The target offers two very different surfaces side by side, and a binder has to satisfy both. One is the edge of a β-strand, whose backbone wants hydrogen-bonding partners. The other is a helix with a greasy stripe bordered by positive charges. Too little nonpolar surface wastes the stripe, while charge in the wrong place meets either grease or like charge. The target is the sulfurtransferase TusD homolog from Paraphotobacterium marinum, and the binder is a minibinder of 65 residues. Every structure and outcome here is computed, not measured: binding is judged from modelled complexes and how well their interfaces score.

Target sequence: MLIVKYLLIINKASYNSQRIISSLLFAEALLKKDHIIDKVFFYADATTIANKNIYYSSDETNFLEKWVKLSKNYKFELHLCHTAASKRGIVESNTDYLDTNFILSGLSVMSESLLMVDRVVQF
Starting design: MKKDRYRIFVVDDDPDDPEADVESLAGQFVAQAASTDDPEERKLIRKELLDILREFMKNVRKLLN

Here is the predicted structure of the unmutated complex.
């Protein structure tokens, strides 16, 4: 059977879009079918996913936890657009704010992944 | 197997709705399969994409129910 390598790109924040839910459910479907996620790249408002100070009530989905769990279980990296994250106050120097499971990256990381994967899905 | 095909799929549906997102990808996946000239390769790609879409829809329906 065909095993396909994907890059996932996410540009919507959890607080203003259902698109992040779709991205998680799609990623789970890929992994269930034994496909490979090369990286997940968050840009624009989606970079706020990495803010570990976001309050989640008991009845809300904690998207940070969900993505980190998938990343660890299936061994792929979570990348943030450095510029977009910085504009939203998410920087490496503020360890109280940035969850360390996320990597601040430039566009060259995304460009390299684009050359190595079979498909790209942007949410 | 052709290894040089790169495809970008963009989910940008308005309304912002997980079922609409499945349908958006389904349409794009059909186009991907149709763009493959080799009949054997087309069969494999179609099967792979349908398996993913079925699982994705299952996950969406599970969340909504």
């Amino acid at each position: 059977m065909l095993i396909v390598k994907y890059l996932l790109i996410i540009n919507k924040a959890s607080y203003n879009s259902q698109r992040i839910i779709s991205s998680l459910l799609f990623a789970e479907a890929l992994l269930k079918k034994d496909h490979i996620i090369d990286k997940v790249f968050f840009y624009a408002d989606a970079t706020t996913i990495a803010n570990k100070n976001i309050y989640y009530s008991s009845d809300e989905t904690n998207f940070l936890e969900k993505w980190v769990k998938l990343s660890k279980n299936y061994k792929f990296e979570l990348h943030l657009c450095h510029t977009a994250a910085s504009k939203r106050g998410i920087v490496e120097s503020n360890t109280d704010y940035l969850d360390t499971n996320f990597i601040l990256s430039g566009l060259s990381v995304m460009s390299e992944s684009l050359l190595m994967v079979d498909r790209v899905v942007q949410f | 197997m052709k290894k040089d095909r790169y495809r970008i799929f963009v989910v940008d549906d308005d309304p912002d709705d997980p079922e609409a997102d499945v349908e958006s990808l389904a349409g794009q996946f059909v186009a991907q399969a149709a763009s493959t000239d080799d009949p054997e390769e087309r069969k494999l790609i179609r099967k792979e994409l349908l398996d993913i879409l079925r699982e994705f829809m299952k996950n969406v329906r599970k969340l909504l129910n």

In the starting model, the binder's R7, F9 and V11 pair backbone to backbone with the target's strand at V120 and Q122. Binder helix 1 supplies D21, L25 and F29, and helix 2 supplies I52, E55, F56, N59 and L63. Together they cover the target's S22, L25, F26, A29 and L30, with E55 reaching the target's K32. Binder D16 and D21 form salt bridges with the target's R19, and binder E48 forms one with the target's R119. This design is the first current lead.

What do Y6->W, in the binder's N-terminal loop, and I45->L, on helix 2, do to the start?

Prediction: the variant is expected to leave affinity about unchanged, so the lead stays. Y6 has no steady target contact, and W6 only brushes the target's L114. Position 45 stays at the margin near L2 and R119. Probably neither swap matters much because neither side chain is well engaged.

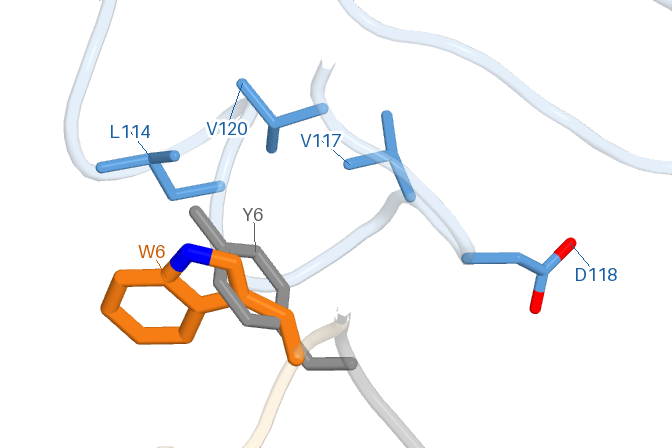
Binder Y6->W, old side chain gray and new one orange, near the target's L114, V117, D118 and V120 in blue. Dashes in these pictures mark polar contacts in a single prediction; some don't hold up in repeat predictions, and the text doesn't count them.

What if the start instead takes D16->G, in the loop before helix 1, and L25->F, on that helix?

Prediction: this variant is expected to reduce affinity, and it is set aside. D16 bonds to S17, bridges to R19 and caps backbone at Q18 and R19; G16 has no side chain to do any of this. F25 keeps F26 and adds V121 and F123. The lost charge plausibly outweighs the added grease, though the pair is not separated.

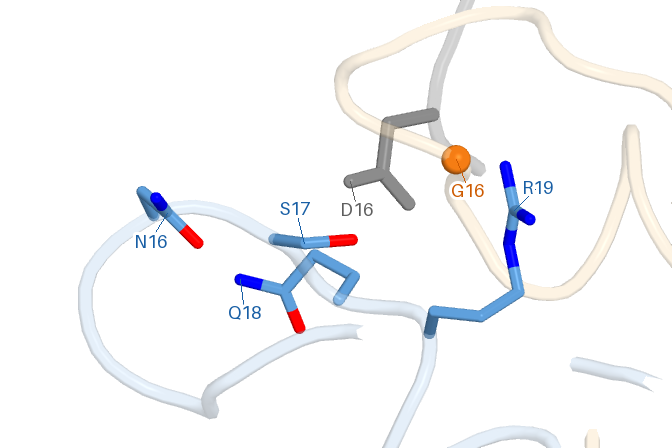
Binder D16->G beside the target's N16, S17, Q18 and R19.

How does the start respond to R7->W, beside the target's strand, with F29->W, on helix 1?

Prediction: the pair is expected to reduce affinity, so the start remains the lead. W7 keeps the backbone pairing with V120, adds D118 and lies against R119, while W29 holds F26 and gains the target's Y6. Elsewhere, binder F9 loses R119 and E48 loses L2 and H35. Perhaps the bulky rings displace their neighbors.

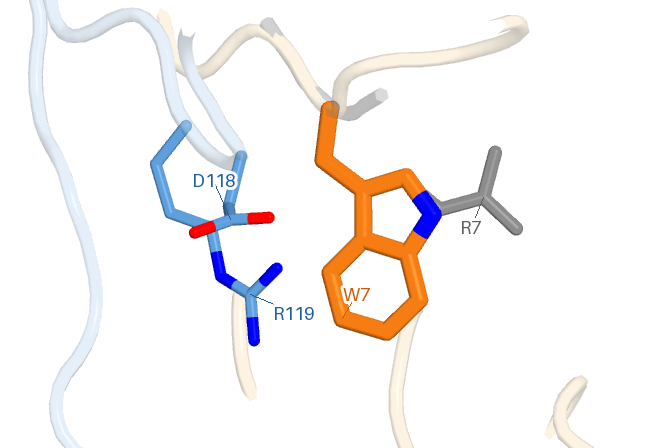
Binder R7->W near the target's D118 and R119.

What follows from I8->R, on the binder's strand, and D51->L, on helix 2?

Prediction: this variant is expected to enhance affinity and becomes the current lead. I8 rests on V120; R8 keeps that contact and hydrogen-bonds to Q122, a polar partner isoleucine cannot use. Position 51 only grazes K33 either way. Binder L49 now reaches R119, although E48 and I52 each give up a contact with the target's Y6. Credit stays shared.

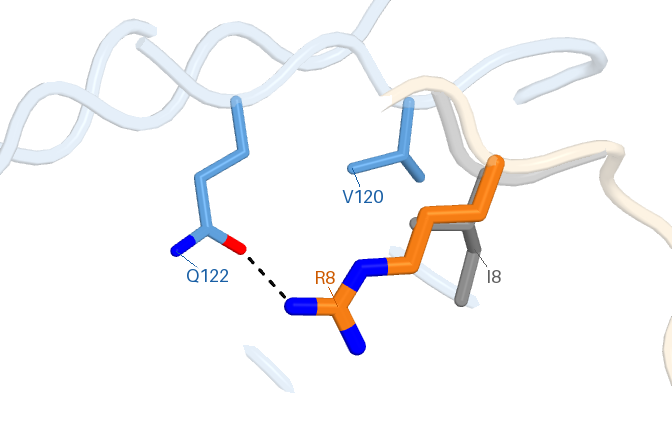
Binder I8->R near the target's V120 and Q122.

Can the new lead take four substitutions at once: Y6->L, F9->L and D13->Q near the strand, and L63->F at the end of helix 2?

Prediction: the variant is expected to reduce affinity greatly, and the lead stands. In the lead, Y6 covers L114, V117, D118 and V120, F9 lies on R119 and V121, and L63 touches L25, while D13 is marginal. The model finds no trustworthy placement for the variant, so its contacts cannot be read. Losing two aromatic rings may contribute.

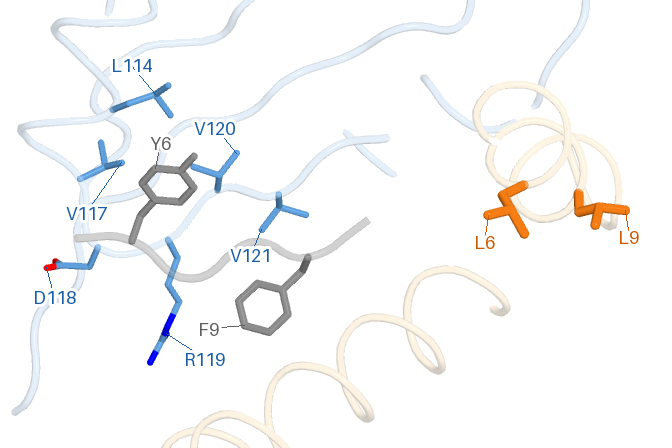
Binder Y6->L and F9->L, laid onto the earlier design's pose, near the target's L114, V117, D118, R119, V120 and V121.

What do L49->H and N59->L, both on helix 2, do to this lead?

Prediction: they are expected to reduce affinity greatly, and they are not kept. H49 loses most of L49's contact with R119. N59 bonds to the backbone of L25, whereas L59 gives that up to cover L25, E28 and A29. The contacts at 59 look respectable, so they do not explain so large a drop.

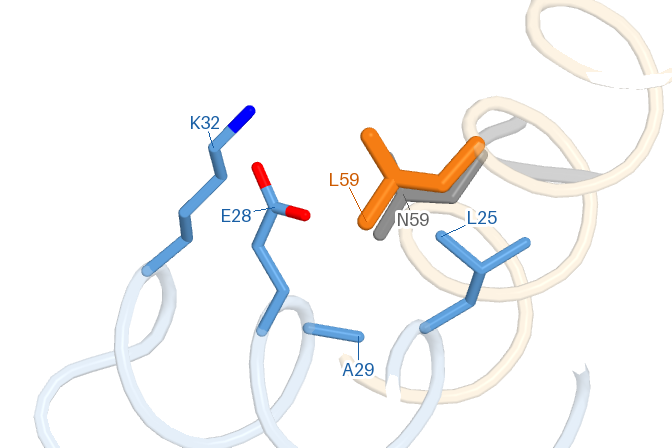
Binder N59->L near the target's L25, E28, A29 and K32.

What about F29->M, on helix 1, with L51->E, on helix 2?

Prediction: affinity is expected to stay about level, so the lead is unchanged. M29 still covers F26, presumably because methionine is also large and nonpolar. E51, like L51, only skims K33. A few contacts slip elsewhere, including E55's salt bridge with K33.

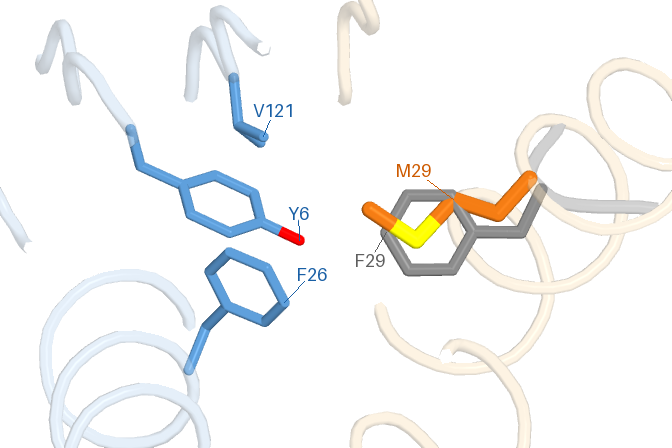
Binder F29->M near the target's Y6, F26 and V121.

Does the lead accept L25->V, on helix 1, and E55->N, on helix 2?

Prediction: this variant is expected to reduce affinity greatly, and it is dropped. L25 sits against F26; E55 lies along A29, K32 and K33 and bridges to K33. No reliable pose emerges for the replacements. Asparagine is neutral, so losing the charge opposite the lysines is a likely contributor, but L25->V came along too.

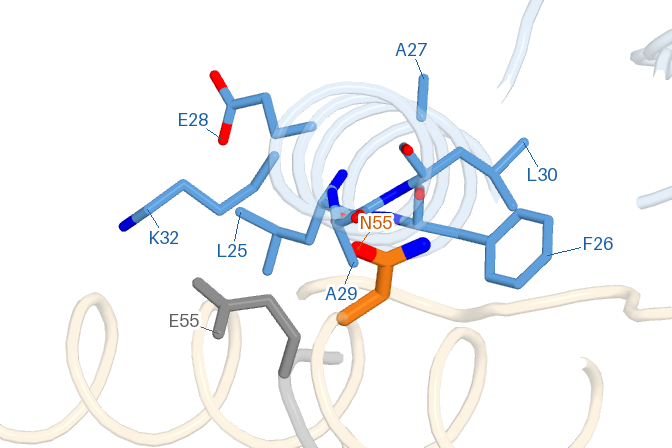
Binder E55->N, laid onto the earlier design's pose, near the target's L25, F26, A27, E28, A29, L30 and K32.

What happens with Y6->L and D13->S, both in binder loops?

Prediction: affinity is expected to hold about steady, and the lead stays. L6 keeps V117 and D118 and touches R119, but no longer reaches L114 or V120. S13 makes a backbone hydrogen bond to R19, where D13 had only a marginal contact. Leucine's nonpolar bulk may be enough at position 6.

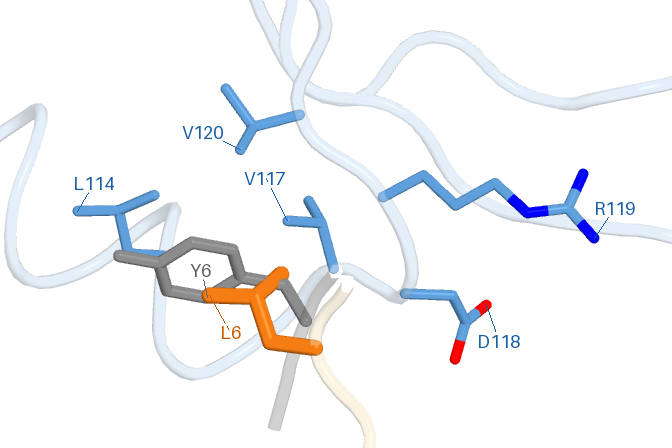
Binder Y6->L near the target's L114, V117, D118, R119 and V120.

How does the lead fare with K2->Q, near its N-terminus, and D21->Y, on helix 1?

Prediction: the pair is expected to reduce affinity greatly, leaving the lead in place. K2 merely grazes L115, but D21 bridges to R19 and bonds to S22. The variant has no dependable pose to inspect. Tyrosine lacks the negative charge that R19 meets in the lead, a plausible but unisolated cause.

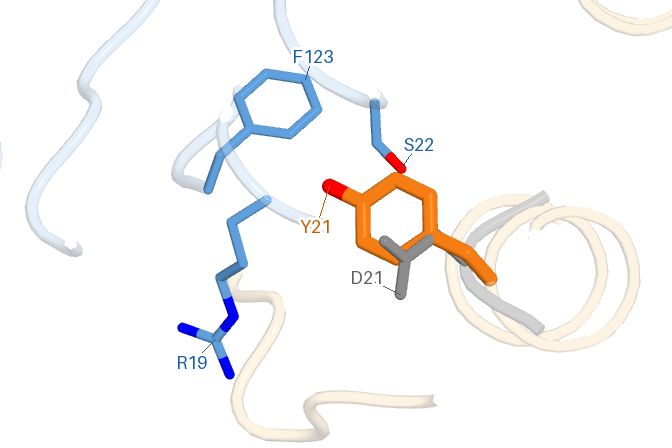
Binder D21->Y near the target's R19, S22 and F123.

And Y6->D, in the loop, with F56->Y, on helix 2?

Prediction: a large reduction in affinity is expected, and the lead is retained. Y6 covers L114, V117, D118 and V120; F56 fills the space over S22, L25 and F26. The model is too unsure of the variant to show what replaces them. D6 would bring negative charge near D118, which may hurt.

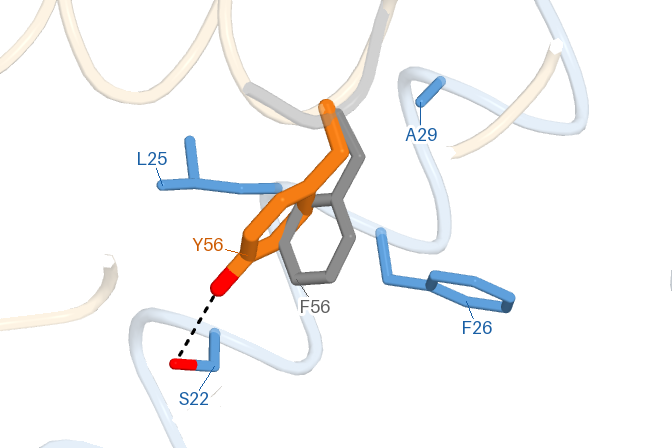
Binder F56->Y near the target's S22, L25, F26 and A29.

What if F29->E, on helix 1, joins I52->M, E55->A and L63->I on helix 2?

Prediction: the variant is expected to reduce affinity greatly and is discarded. These positions cover F26, L30, H35, A29, the lysines and L25, with E55 bridging to K33. No convincing pose survives. Placing charge against F26 while removing it opposite K33 probably hurts, though four simultaneous changes cannot be untangled.

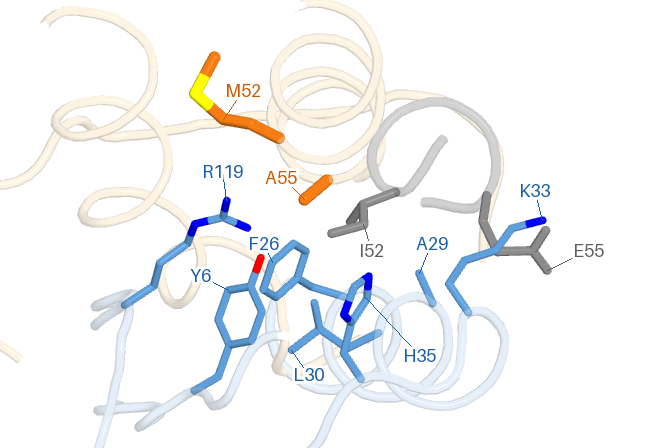
Binder I52->M and E55->A, laid onto the earlier design's pose, near the target's Y6, F26, A29, L30, K33, H35 and R119.

What do R5->K and Y6->D do in the binder's first loop?

Prediction: they are expected to reduce affinity, and the lead remains. R5 bonds to the backbone of L115 and V117, lies on M116 and bridges to D118; Y6 covers that same region. Both replacements lose steady contact, and R7 loses its pairing with D118. Repulsion between D6 and D118 may help push the loop away.

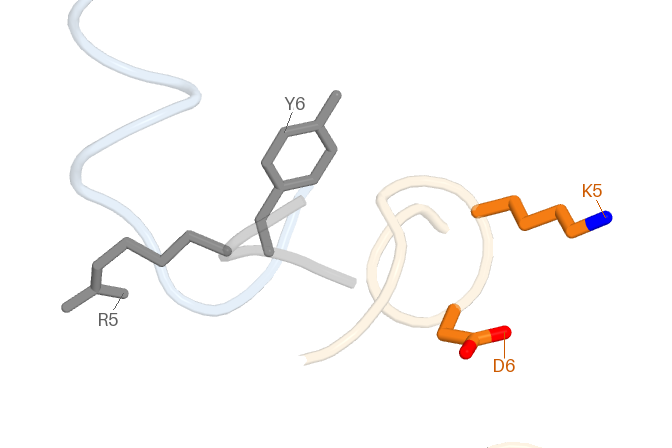
Binder Y6->D and R5->K, with the old binder laid onto the new pose; no target residue is close enough to be drawn.

What about I52->V and L63->Y, both on helix 2?

Prediction: this variant is expected to enhance affinity and is the new current lead. V52 keeps F26 and L30 and trades H35 for K33. Y63 keeps L25 and adds I21, perhaps because its larger ring covers more nonpolar surface. E48 also regains V4. The two substitutions share the credit.

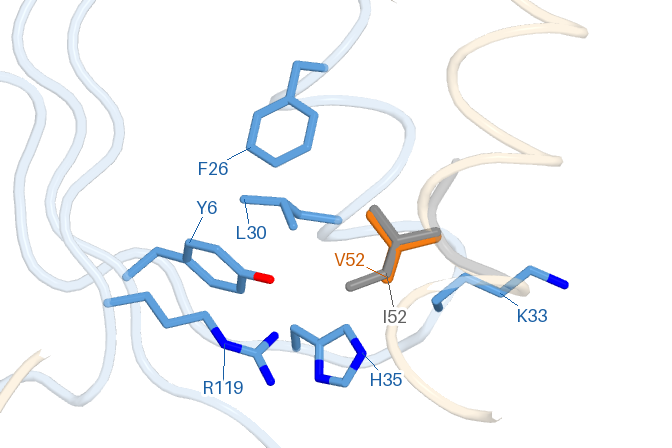
Binder I52->V near the target's Y6, F26, L30, K33, H35 and R119.

From this lead, what do R8->F on the strand, D13->S and D37->E in loops, and I45->M on helix 2 bring?

Prediction: together they are expected to enhance affinity, and all four are carried forward. F8 loses R8's hydrogen bond to Q122 but lies on I9, V120 and Q122, a fair match for an aromatic side chain. S13 keeps the backbone bond to R19, position 37 has no steady contact, and 45 stays marginal. F8 shows the clearest change, not proof of sole credit.

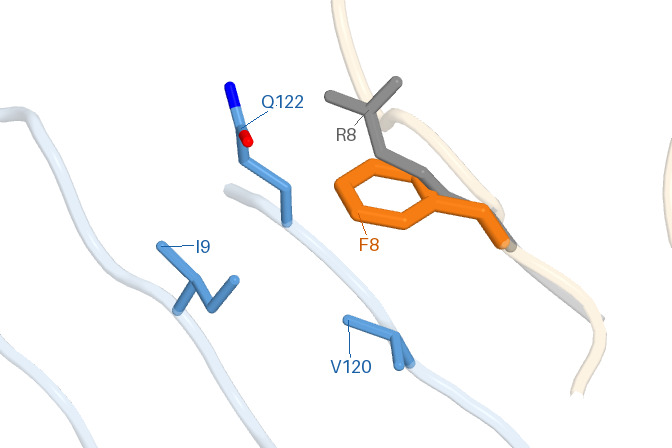
Binder R8->F near the target's I9, V120 and Q122.

Does F9->Y, on the strand, with V60->L, on helix 2, change the new lead?

Prediction: the variant is expected to reduce affinity, so the lead stands. Y9 retains R119, V121 and the backbone pairing with V120 and Q122, and L60 still touches L25. The listed contacts therefore do not explain the decline.

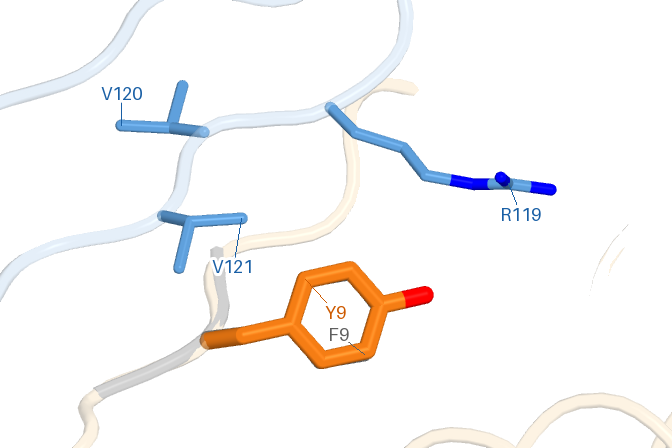
Binder F9->Y near the target's R119, V120 and V121.

What if R7->Q, beside the strand, accompanies F56->H, on helix 2?

Prediction: affinity is expected to fall greatly, and the pair is rejected. Q7 keeps the backbone pairing and even bonds to R119. H56 keeps L25 and F26 but loses S22. Histidine is more polar than phenylalanine, which may suit this greasy stripe poorly.

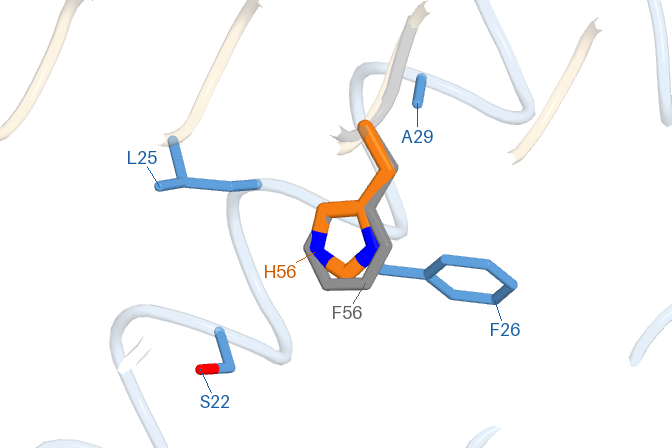
Binder F56->H near the target's S22, L25, F26 and A29.

What happens when L49->H and N59->L, the helix 2 pair met before, enter the present lead?

Prediction: here they are expected to enhance affinity, and the variant becomes the current lead. L59 again trades a backbone bond at L25 for cover over L25, E28 and A29. This time H49 hydrogen-bonds to R119, and R7 gains bonds to the backbone of L114 and V117. The altered surroundings may be what lets the same pair fit.

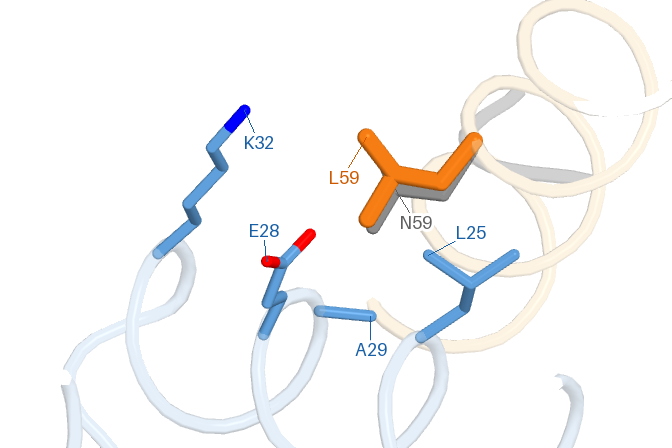
Binder N59->L near the target's L25, E28, A29 and K32.

Finally, how does this lead respond to D21->S, on helix 1, and F56->I, on helix 2?

Prediction: the pair is expected to reduce affinity greatly, so the lead is kept. D21 bridges to R19 and bonds to S22; F56 covers S22, L25 and F26. No trustworthy pose shows what remains. Serine cannot replace aspartate's charge, and isoleucine lacks the aromatic ring, so either loss could matter.

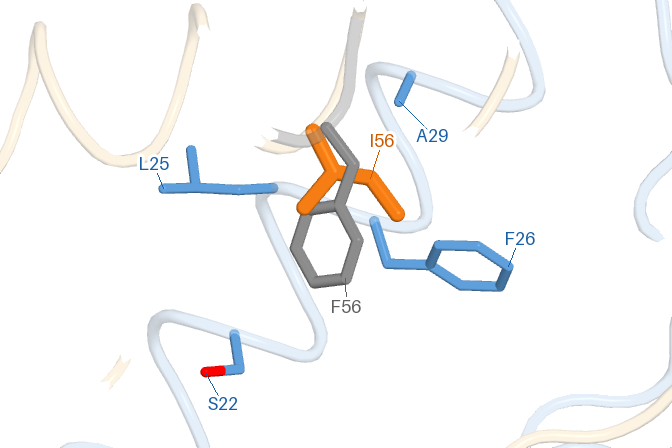
Binder F56->I, laid onto the earlier design's pose, near the target's S22, L25, F26 and A29.

The overall best is therefore the variant with H49 and L59, expected to bind far more strongly than the start.

Final design: MKKDRYRFFVVDSDPDDPEADVESLAGQFVAQAASTEDPEERKLMRKEHLLVLREFMKLVRKYLN

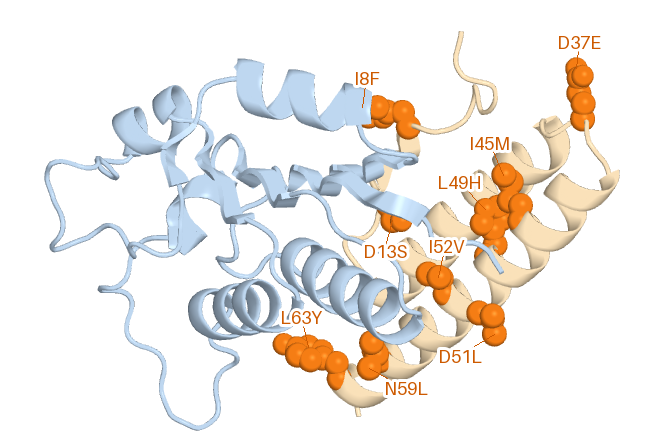
The whole final complex, target pale blue and binder pale orange, with side chains that differ from the start as orange spheres.

What does this target want from a binder? The predictions favor a strand, binder residues 7 to 11, paired with the backbone of V120 and Q122, with an aromatic F9 over R119 and V121. Position 8 accepts arginine or phenylalanine in successive leads, each alongside other changes.

Against the greasy stripe, they favor nonpolar side chains: L25 on F26, V52 on F26 and L30, F56 on L25 and F26, and L59 on L25 and A29. Every replacement tried at F56 comes with a large predicted loss, though always with a partner substitution. Y63 suits the edge near I21 and L25. Position 29 tolerates methionine, while glutamate there appears only in a failing group.

Around the stripe, they favor negative charge: D16 and D21 facing R19, E48 facing R119, and E55 facing the lysines. Each variant that removes D16, D21 or E55 is expected to bind less well, again never in isolation. In the first loop, R5 is worth keeping near D118, and aspartate at position 6 is best avoided.

The last lesson is context. H49 and L59 accompany a large predicted loss in one lead and a gain in a later one, so a substitution rejected once may deserve another look after its neighbors change.